# Side-chain replacements in a minibinder against glutaredoxin

The target was glutaredoxin from Desulfomonile tiedjei.

Target sequence: MTDAAHHEEELNDSPDAVLVEVICERYHCVMYDYAITTVEFVAEDFEKAVRVRPVVRRGNRENAERFFELCKRNGRHLSVPTILIDGKVVFTDVPGPEELRKAIEQALDARKSVADLG

Starting binder sequence: DYEIKGDKLFLIFEVKPRKGIEKEAEKFVKDILKKELEKKNIKYKVKFNWQFRPKTGKLRADLIIFFKRSANKEFVERIGKAIEEEFKKKFVNQ

Computed backbone of the complex, before any changes:
Amino acid sequence: MTDAAHHEEELNDSPDAVLVEVICERYHCVMYDYAITTVEFVAEDFEKAVRVRPVVRRGNRENAERFFELCKRNGRHLSVPTILIDGKVVFTDVPGPEELRKAIEQALDARKSVADLG
Amino acid sequence: DYEIKGDKLFLIFEVKPRKGIEKEAEKFVKDILKKELEKKNIKYKVKFNWQFRPKTGKLRADLIIFFKRSANKEFVERIGKAIEEEFKKKFVNQ
């Protein structure tokens, strides 16, 4: 049945949140600064429905492993700036706020459609 | 100089280095933005990137204004012109 689904909420604090990831460097990079600023600013309007996570390309081991996983999933070496929504590359440049908002809303709608079927 | 690019307002200034100029310039610009944008309920953030230019001996300020939502382009251009004019009067044209 669906008893295993109830354990998911204990293992994942926000399993229905859209995850927005921004590829960045350990050193200061203007393009990353622009990208993360835009993402965080727009994401504020979605509160808990959206999570933002920087992925430091040459950071600690956790970041390095995530970066590698994302590159493999998307079939290419991810540059700075790259913005991913739920693990999929959506932008490789700094988007305008309405473009980003639309992409986030589309991801939220996709998750809602899946949940409605369940 | 100012430029609007991808719904962001970019301004570039060069100023003669002196003690405290970065903080003074940032406060000056932020005060203008607060006056012009906050009463119109326009959500924004501003970032400053300062770079010393060894070949000219000047400080370059690259500043970028990020909007949470697209704003009227004519209005943003007017803000950019106002900041440029006031900044030059305060820090450049001496």
């Amino acid at each position: 049945m669906t008893d295993a689904a109830h354990h998911e909420e204990e293992l994942n604090d926000s399993p229905d949140a859209v995850l927005v990831e921004v590829i960045c460097e350990r050193y200061h990079c203007v393009m990353y600064d622009y990208a993360i600023t835009t993402v965080e600013f727009v994401a504020e309007d979605f509160e808990k429905a959206v999570r933002v996570r920087p992925v430091v390309r040459r950071g600690n081991r956790e970041n390095a492993e995530r970066f590698f996983e994302l590159c493999k999933r998307n079939g290419r070496h991810l540059s700075v700036p790259t913005i991913l929504i739920d693990g999929k590359v959506v932008f490789t440049d700094v988007p305008g706020p309405e473009e980003l908002r639309k992409a986030i809303e589309q991801a939220l709608d996709a998750r809602k459609s899946v949940a409605d079927l369940g | 100089d100012y430029e609007i690019k991808g719904d962001k307002l970019f301004l570039i200034f060069e100023v003669k280095p002196r003690k405290g100029i970065e903080k003074e310039a940032e406060k000056f610009v932020k005060d203008i933005l607060k006056k012009e944008l906050e009463k119109k309920n326009i959500k924004y953030k501003v970032k400053f990137n300062w770079q010393f230019r060894p070949k000219t001996g000047k400080l370059r300020a690259d500043l970028i204004i990020f909007f949470k939502r697209s704003a009227n382009k004519e209005f943003v251009e007017r803000i950019g012109k106002a900041i440029e004019e006031e900044f030059k009067k305060k820090f450049v044209n001496q």

Every structure and binding outcome described here was computed, and none was measured.

## Binder strands and their flanking loops

The first mutant was Lys8Phe/Lys45His. On the binder's second strand, Lys8 had hydrogen-bonded to the backbone of target Pro95; on the third, Lys45 had touched target Phe41 and formed a salt bridge with Glu44. Against the starting design, the predicted advantage went to the start, which remained the current lead. No reliable binding mode emerged, perhaps because both polar links were compromised.

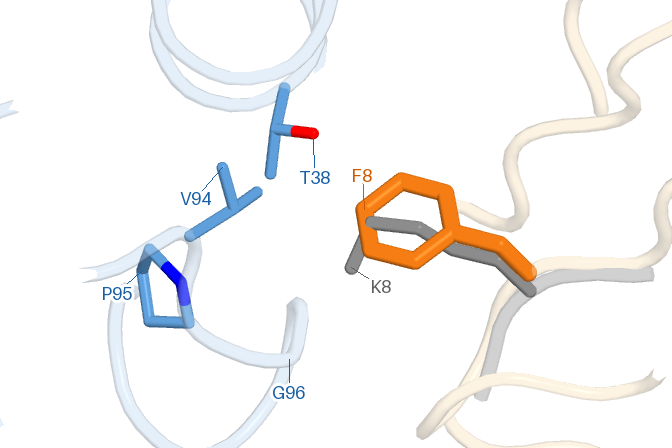
Lys8Phe near target Thr38, Val94, Pro95 and Gly96, with the old side chain gray, the new one orange and target residues blue. Here and below, any dashes link polar atoms that lie close in one sampled model; a bond that most other predictions lack is treated as absent in the text.

Asp7Tyr/Arg69Phe altered two binder loops. Asp7 had rested on target Pro97, while Arg69 had paired with target Glu98 and lain against the like-charged Arg101. These replacements were predicted to disfavor binding. The mutant's placement was uncertain, but phenylalanine could not have kept the salt bridge.

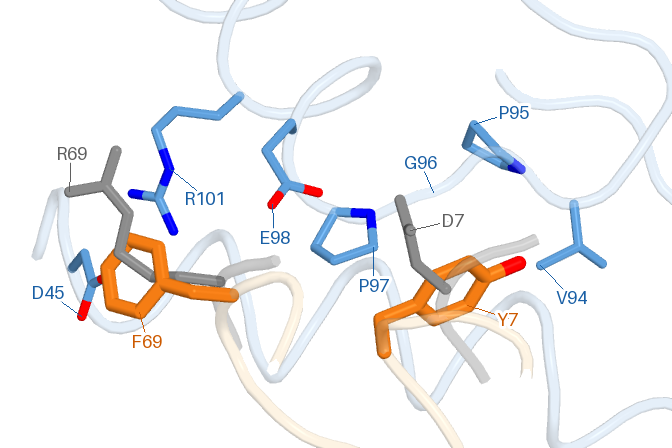
Asp7Tyr and Arg69Phe near target Pro97, Glu98 and Arg101.

Lys8Val/Tyr44Val/Lys45Asp changed both lysines again, along with third-strand Tyr44, which had only grazed target Phe41. With these introduced, modelled binding weakened greatly. No dependable pose was found; aspartate may have been repelled by target Glu44, and valine offered no side-chain hydrogen bond.

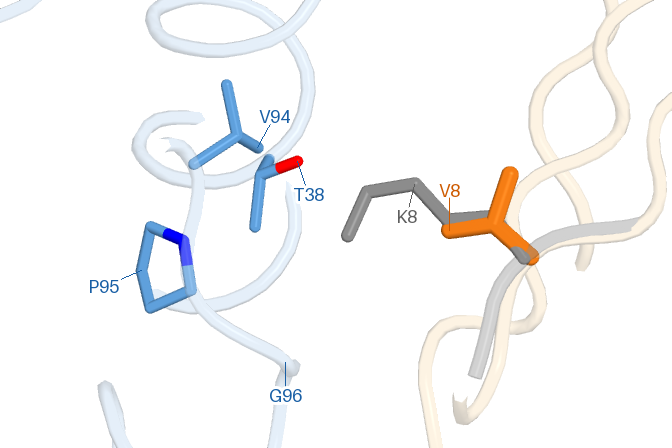
Lys8Val, overlaid on the earlier design's pose, near target Val94, Pro95 and Gly96.

Gly6His/Lys8Met/Lys68Arg replaced a loop glycine that skimmed target Gly96 and Pro97, the lysine bonded to Pro95, and loop residue Lys68. The last had touched target Phe41, paired with Glu44 and Asp45, and bonded through its backbone to Arg101. The target was expected to be held far more weakly. With the pose unresolved, no single replacement could be blamed.

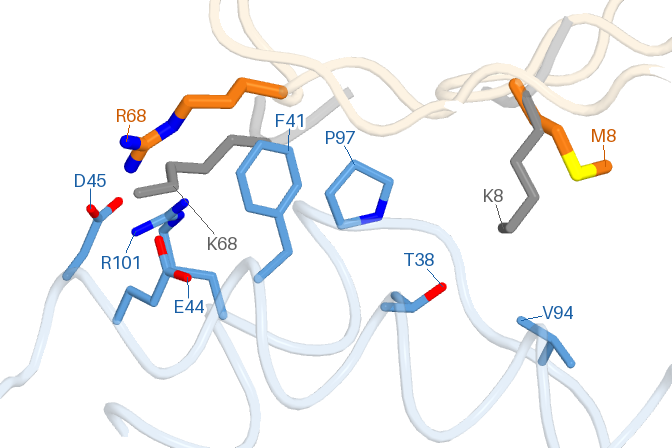
Lys8Met and Lys68Arg, overlaid on the earlier pose, near target Phe41, Glu44, Asp45 and Val94.

## The sheet facing the target's helical surface

In Asn49Lys/Phe67Met, third-strand Asn49 had brushed target His28 and Tyr34, and fourth-strand Phe67 had brushed Phe41 and Pro97. Predicted binding dropped sharply. No convincing complex formed in the model, and such faint original contacts did not explain the loss.

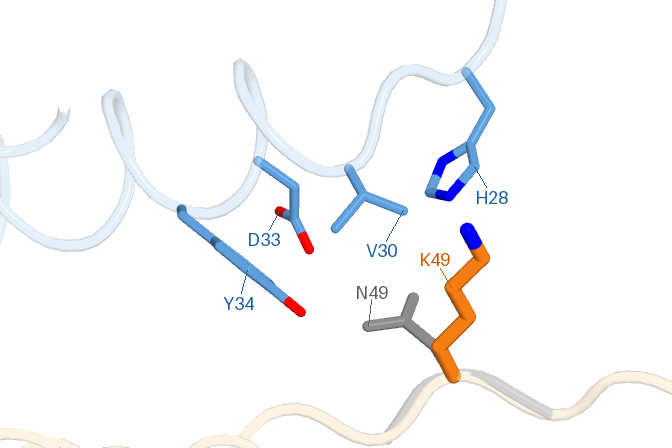
Asn49Lys, overlaid on the earlier pose, near target His28, Val30, Asp33 and Tyr34.

Phe66His changed a fourth-strand ring that had lain against target Tyr34 and Thr37. The computed comparison strongly favored the current lead. The mutant had no settled pose, suggesting that the more polar histidine suited this spot poorly.

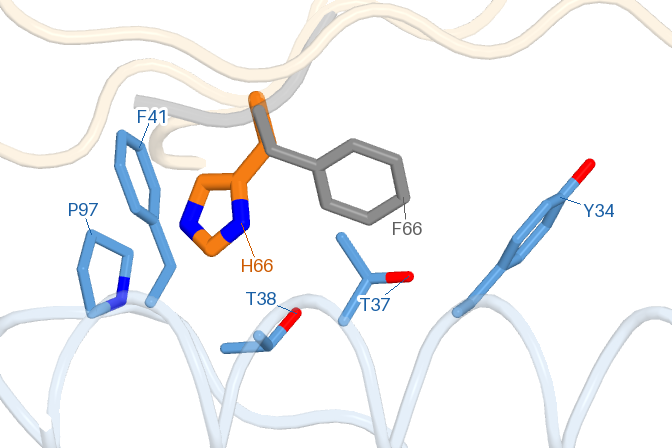
Phe66His, overlaid on the earlier pose, near target Tyr34, Thr37 and Phe41.

Lys45Tyr replaced only the lysine that met target Phe41 and Glu44. It was predicted to disfavor binding heavily. No trustworthy pose resulted, and an aromatic ring apparently could not make up for the missing positive charge.

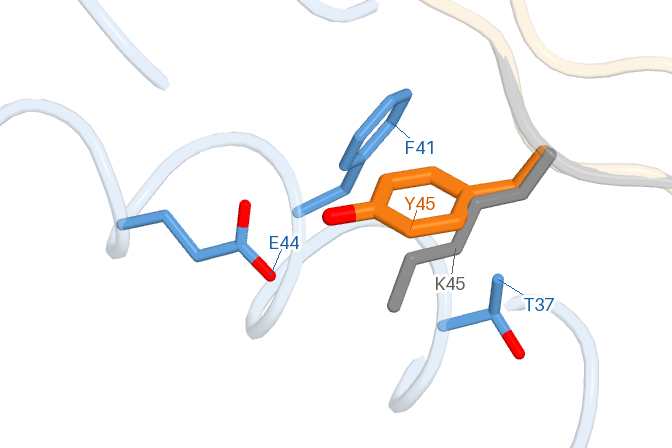
Lys45Tyr, overlaid on the earlier pose, near target Thr37, Phe41 and Glu44.

Asp62His changed a fourth-strand residue with no consistent target contact. Once it was introduced, modelled binding weakened severely. The mutant could not be placed with confidence, and the contacts offered no explanation.

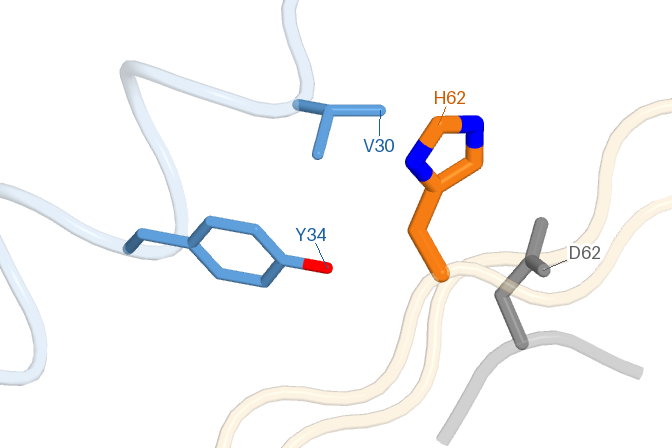
Asp62His near target Val30 and Tyr34.

Phe10Ala/Lys47His removed a second-strand ring that grazed target Tyr34 and a third-strand lysine that paired with Asp33 and touched Thr37. The predicted hold on the target was much weaker. The pose was again uncertain; losing the charge pair or leaving a gap in the binder could each have contributed.

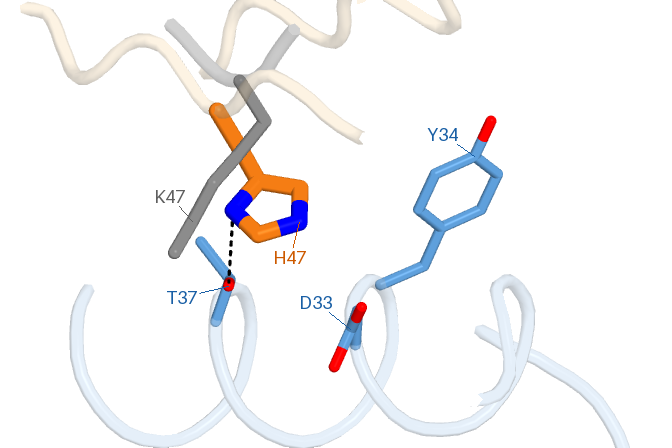
Lys47His near target Asp33, Tyr34 and Thr37.

Lys8Val/Asn49Asp/Ser70Ala changed the lysine bonded to target Pro95, the asparagine near His28, and a loop serine whose backbone bonded to Glu98. Computed binding fell steeply. No reliable pose appeared, possibly because position 8 lost its hydrogen-bond donor while position 49 brought negative charge toward target Asp33.

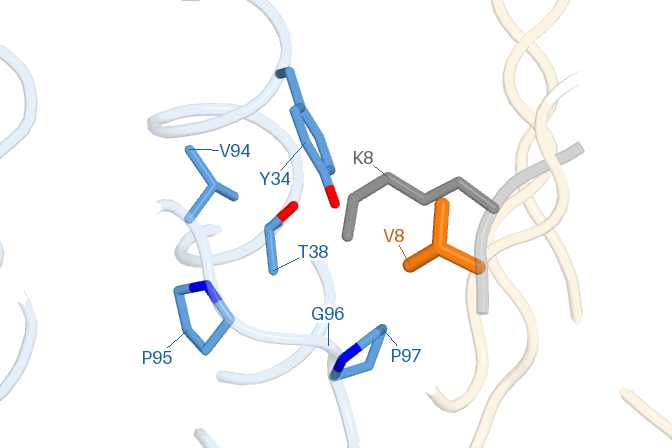
Lys8Val near target Val94, Pro95, Gly96 and Pro97.

## The surface around target Phe41 and the Pro95 loop

Lys8Arg/Phe66Leu replaced the lysine bonded to target Pro95 and the ring against Tyr34 and Thr37. The predicted advantage lay with the mutant by a wide margin, and it became the current lead. Arg8 bonded to the backbones of target Val94 and Pro95 and rested on Gly96, while Leu66 nestled among Thr37, Thr38, Phe41 and Pro97. Arginine's broad donor group and leucine's branched shape probably fitted these surfaces better, though their contributions could not be separated.

Elsewhere, binder Asp7 and Lys68 gained hydrogen bonds to the backbones of target Glu98 and Phe41, respectively. The binder's Lys45 and Lys47 lost their salt bridges, and its Ser70 lost the bond to Glu98.

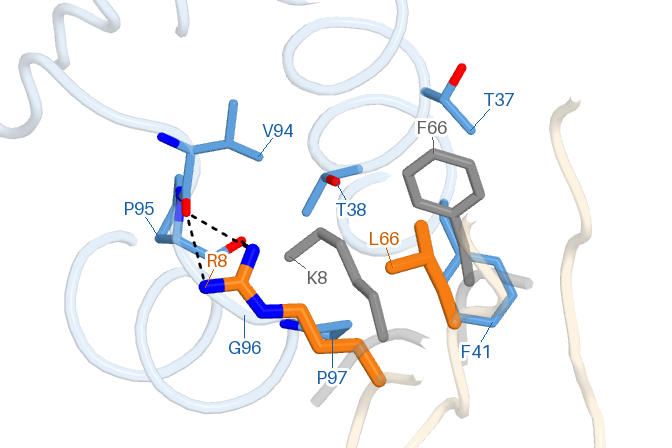
Lys8Arg and Phe66Leu near target Thr37, Thr38, Phe41, Val94, Pro95 and Pro97.

Arg8Phe/Leu66Phe put rings in place of the arginine on the target's loop and the leucine beside Phe41. The pair was predicted to disfavor binding strongly. Phe8 touched only target Tyr34, and Phe66 returned to Tyr34 and Thr37. Binder Arg69 and Ser70 regained their links to target Glu98, but the recently gained bonds from Asp7 and Lys68 vanished. Backbone bonding and the fit against Phe41 and Pro97 seemed to matter more.

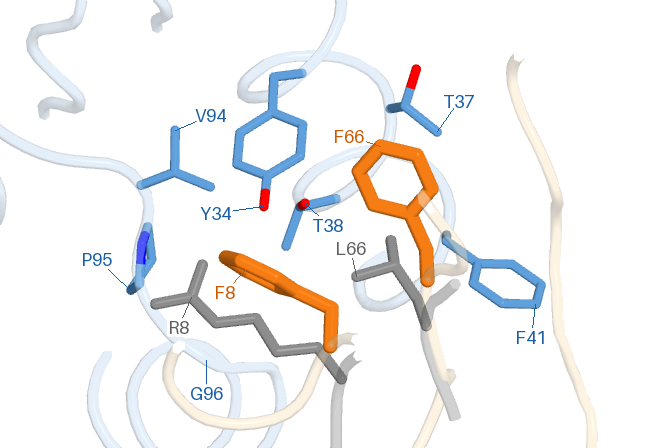
Arg8Phe and Leu66Phe near target Tyr34, Thr37, Phe41, Val94 and Pro95.

In Lys47Arg/Ile64Glu/Lys68Arg, Lys47 had touched target Asp33 and Thr37, fourth-strand Ile64 had touched Tyr34, and Lys68 had engaged Phe41, Glu44, Asp45 and Arg101. With all three introduced, modelled binding weakened markedly. No dependable pose was found. A charge in place of isoleucine was a plausible cause, although either arginine could also have hurt.

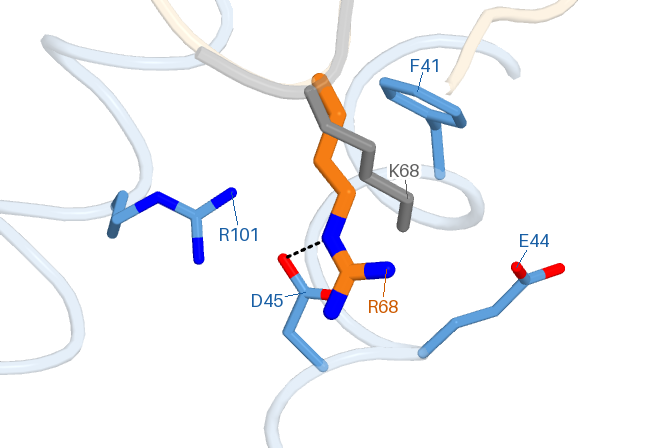
Lys68Arg near target Phe41, Glu44, Asp45 and Arg101.

## From target His28 to Glu44

Asn49Ser shortened a residue that, in the current lead, hydrogen-bonded to target His28 and touched Val30. The target was expected to be held more tightly, and this mutant became the current lead. Ser49 kept both contacts and also touched and hydrogen-bonded to target Asp33. A small, neutral hydroxyl probably fitted well between the histidine and the acid.

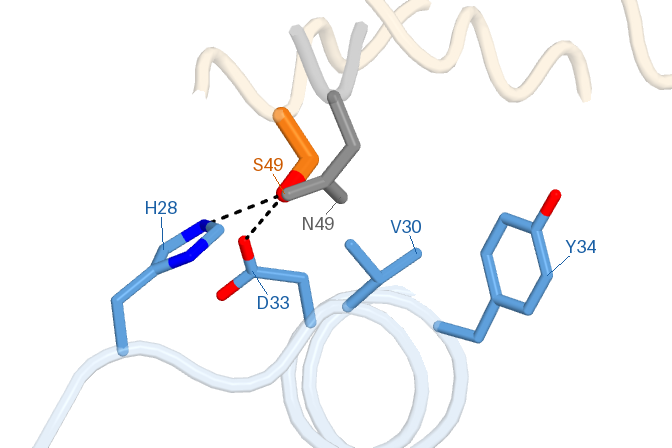
Asn49Ser near target His28, Val30 and Asp33.

In Phe10Leu/Lys45Arg/Asp62His, Phe10 had been touching target Tyr34, Lys45 had met Thr37 and Phe41, and Asp62 had come to rest on Val30. Predicted binding went up, making this the current lead. Leu10 stayed on Tyr34, Arg45 kept Phe41 and restored the salt bridge with Glu44, and His62 reached both Val30 and Tyr34. The charge pair and wider packing may both have helped. Asp62His alone had fared badly in the starting design, so its effect either depended on context or was outweighed here.

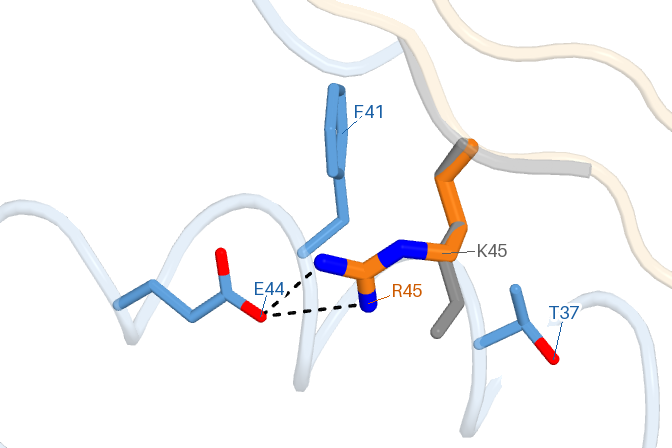
Lys45Arg near target Thr37, Phe41 and Glu44.

Ser49Asp/His62Phe replaced the serine bonded to target His28 and Asp33 and the histidine against Val30 and Tyr34. The computed advantage stayed with the current lead. Asp49 kept the His28 bond but lost the one to Asp33, now a like-charged neighbor. Phe62 touched the same residues as histidine, and binder Arg8 gained packing and a hydrogen bond with target Tyr34. Repulsion at position 49 was the likelier cause, though it was not isolated.

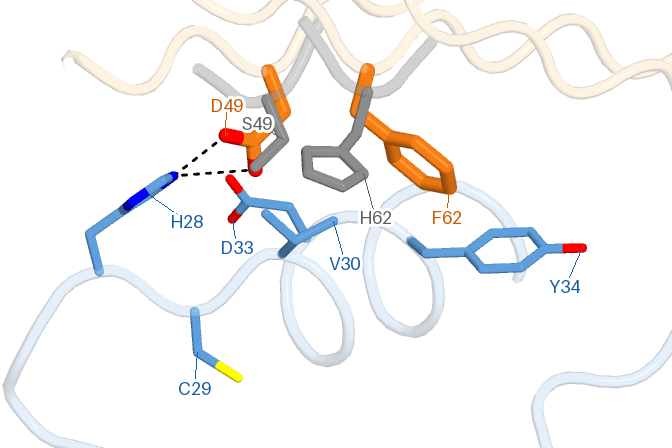
Ser49Asp and His62Phe near target His28, Val30, Asp33 and Tyr34.

Tyr44Arg changed the tyrosine that only skimmed target Phe41. It was predicted to disfavor binding. Arg44 made similarly faint contact, while binder Asp7 lost its contact with target Gly96 and its bond to the Glu98 backbone. The effect may have been indirect, as the local contacts did not explain it.

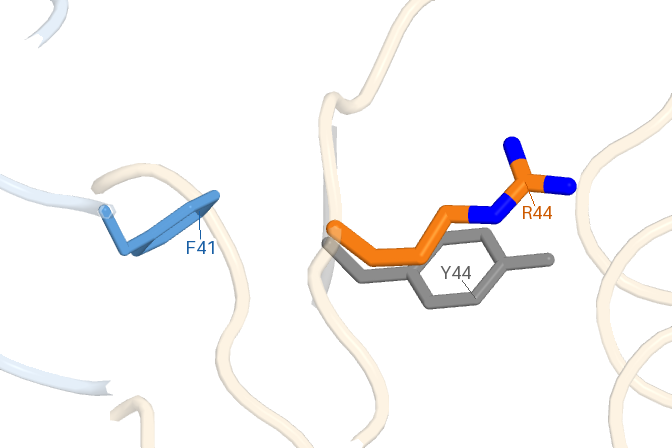
Tyr44Arg near target Phe41.

## The whole interface

The best design carried Lys8Arg/Phe10Leu/Lys45Arg/Asn49Ser/Asp62His/Phe66Leu. It had a confidently modelled interface and was predicted to bind far better than the start.

Final binder sequence: DYEIKGDRLLLIFEVKPRKGIEKEAEKFVKDILKKELEKKNIKYRVKFSWQFRPKTGKLRAHLIILFKRSANKEFVERIGKAIEEEFKKKFVNQ

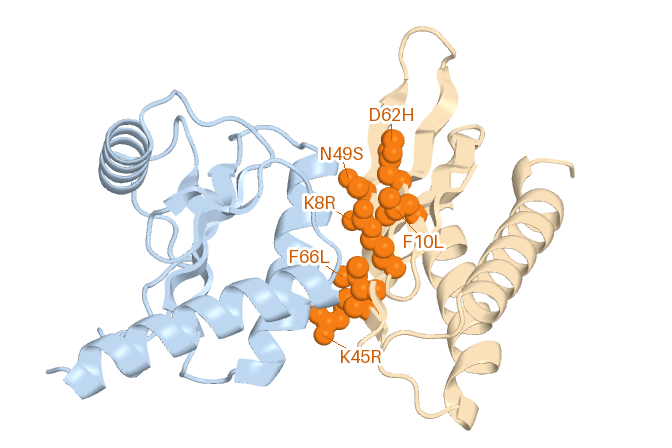
The final complex, with the target pale blue, the binder pale orange and side chains that differ from the start as orange spheres.

The predictions favored a compact hydrophobic center: binder Leu66 against target Thr37, Thr38, Phe41 and Pro97, with Leu10, His62 and Ile64 covering Tyr34. Around it, they favored a long hydrogen-bond donor at position 8 for the target's Val94 backbone and a small hydroxyl at 49 for His28 and Asp33. They also favored long, positive side chains at 45 and 68, which lay across target Phe41 to reach Glu44 and Asp45. Binder Lys47 on target Asp33 and Thr37, and Asp7 and Ser70 bonded to Glu98, completed the interface.

The predictions argued against histidine at 66 and tyrosine at 45. From combined replacements, they more tentatively argued against nonpolar residues at 8, acids at 45, 49 or 64, and arginine at 68. Even lightly contacting positions, such as binder Tyr44, were not safe to change freely.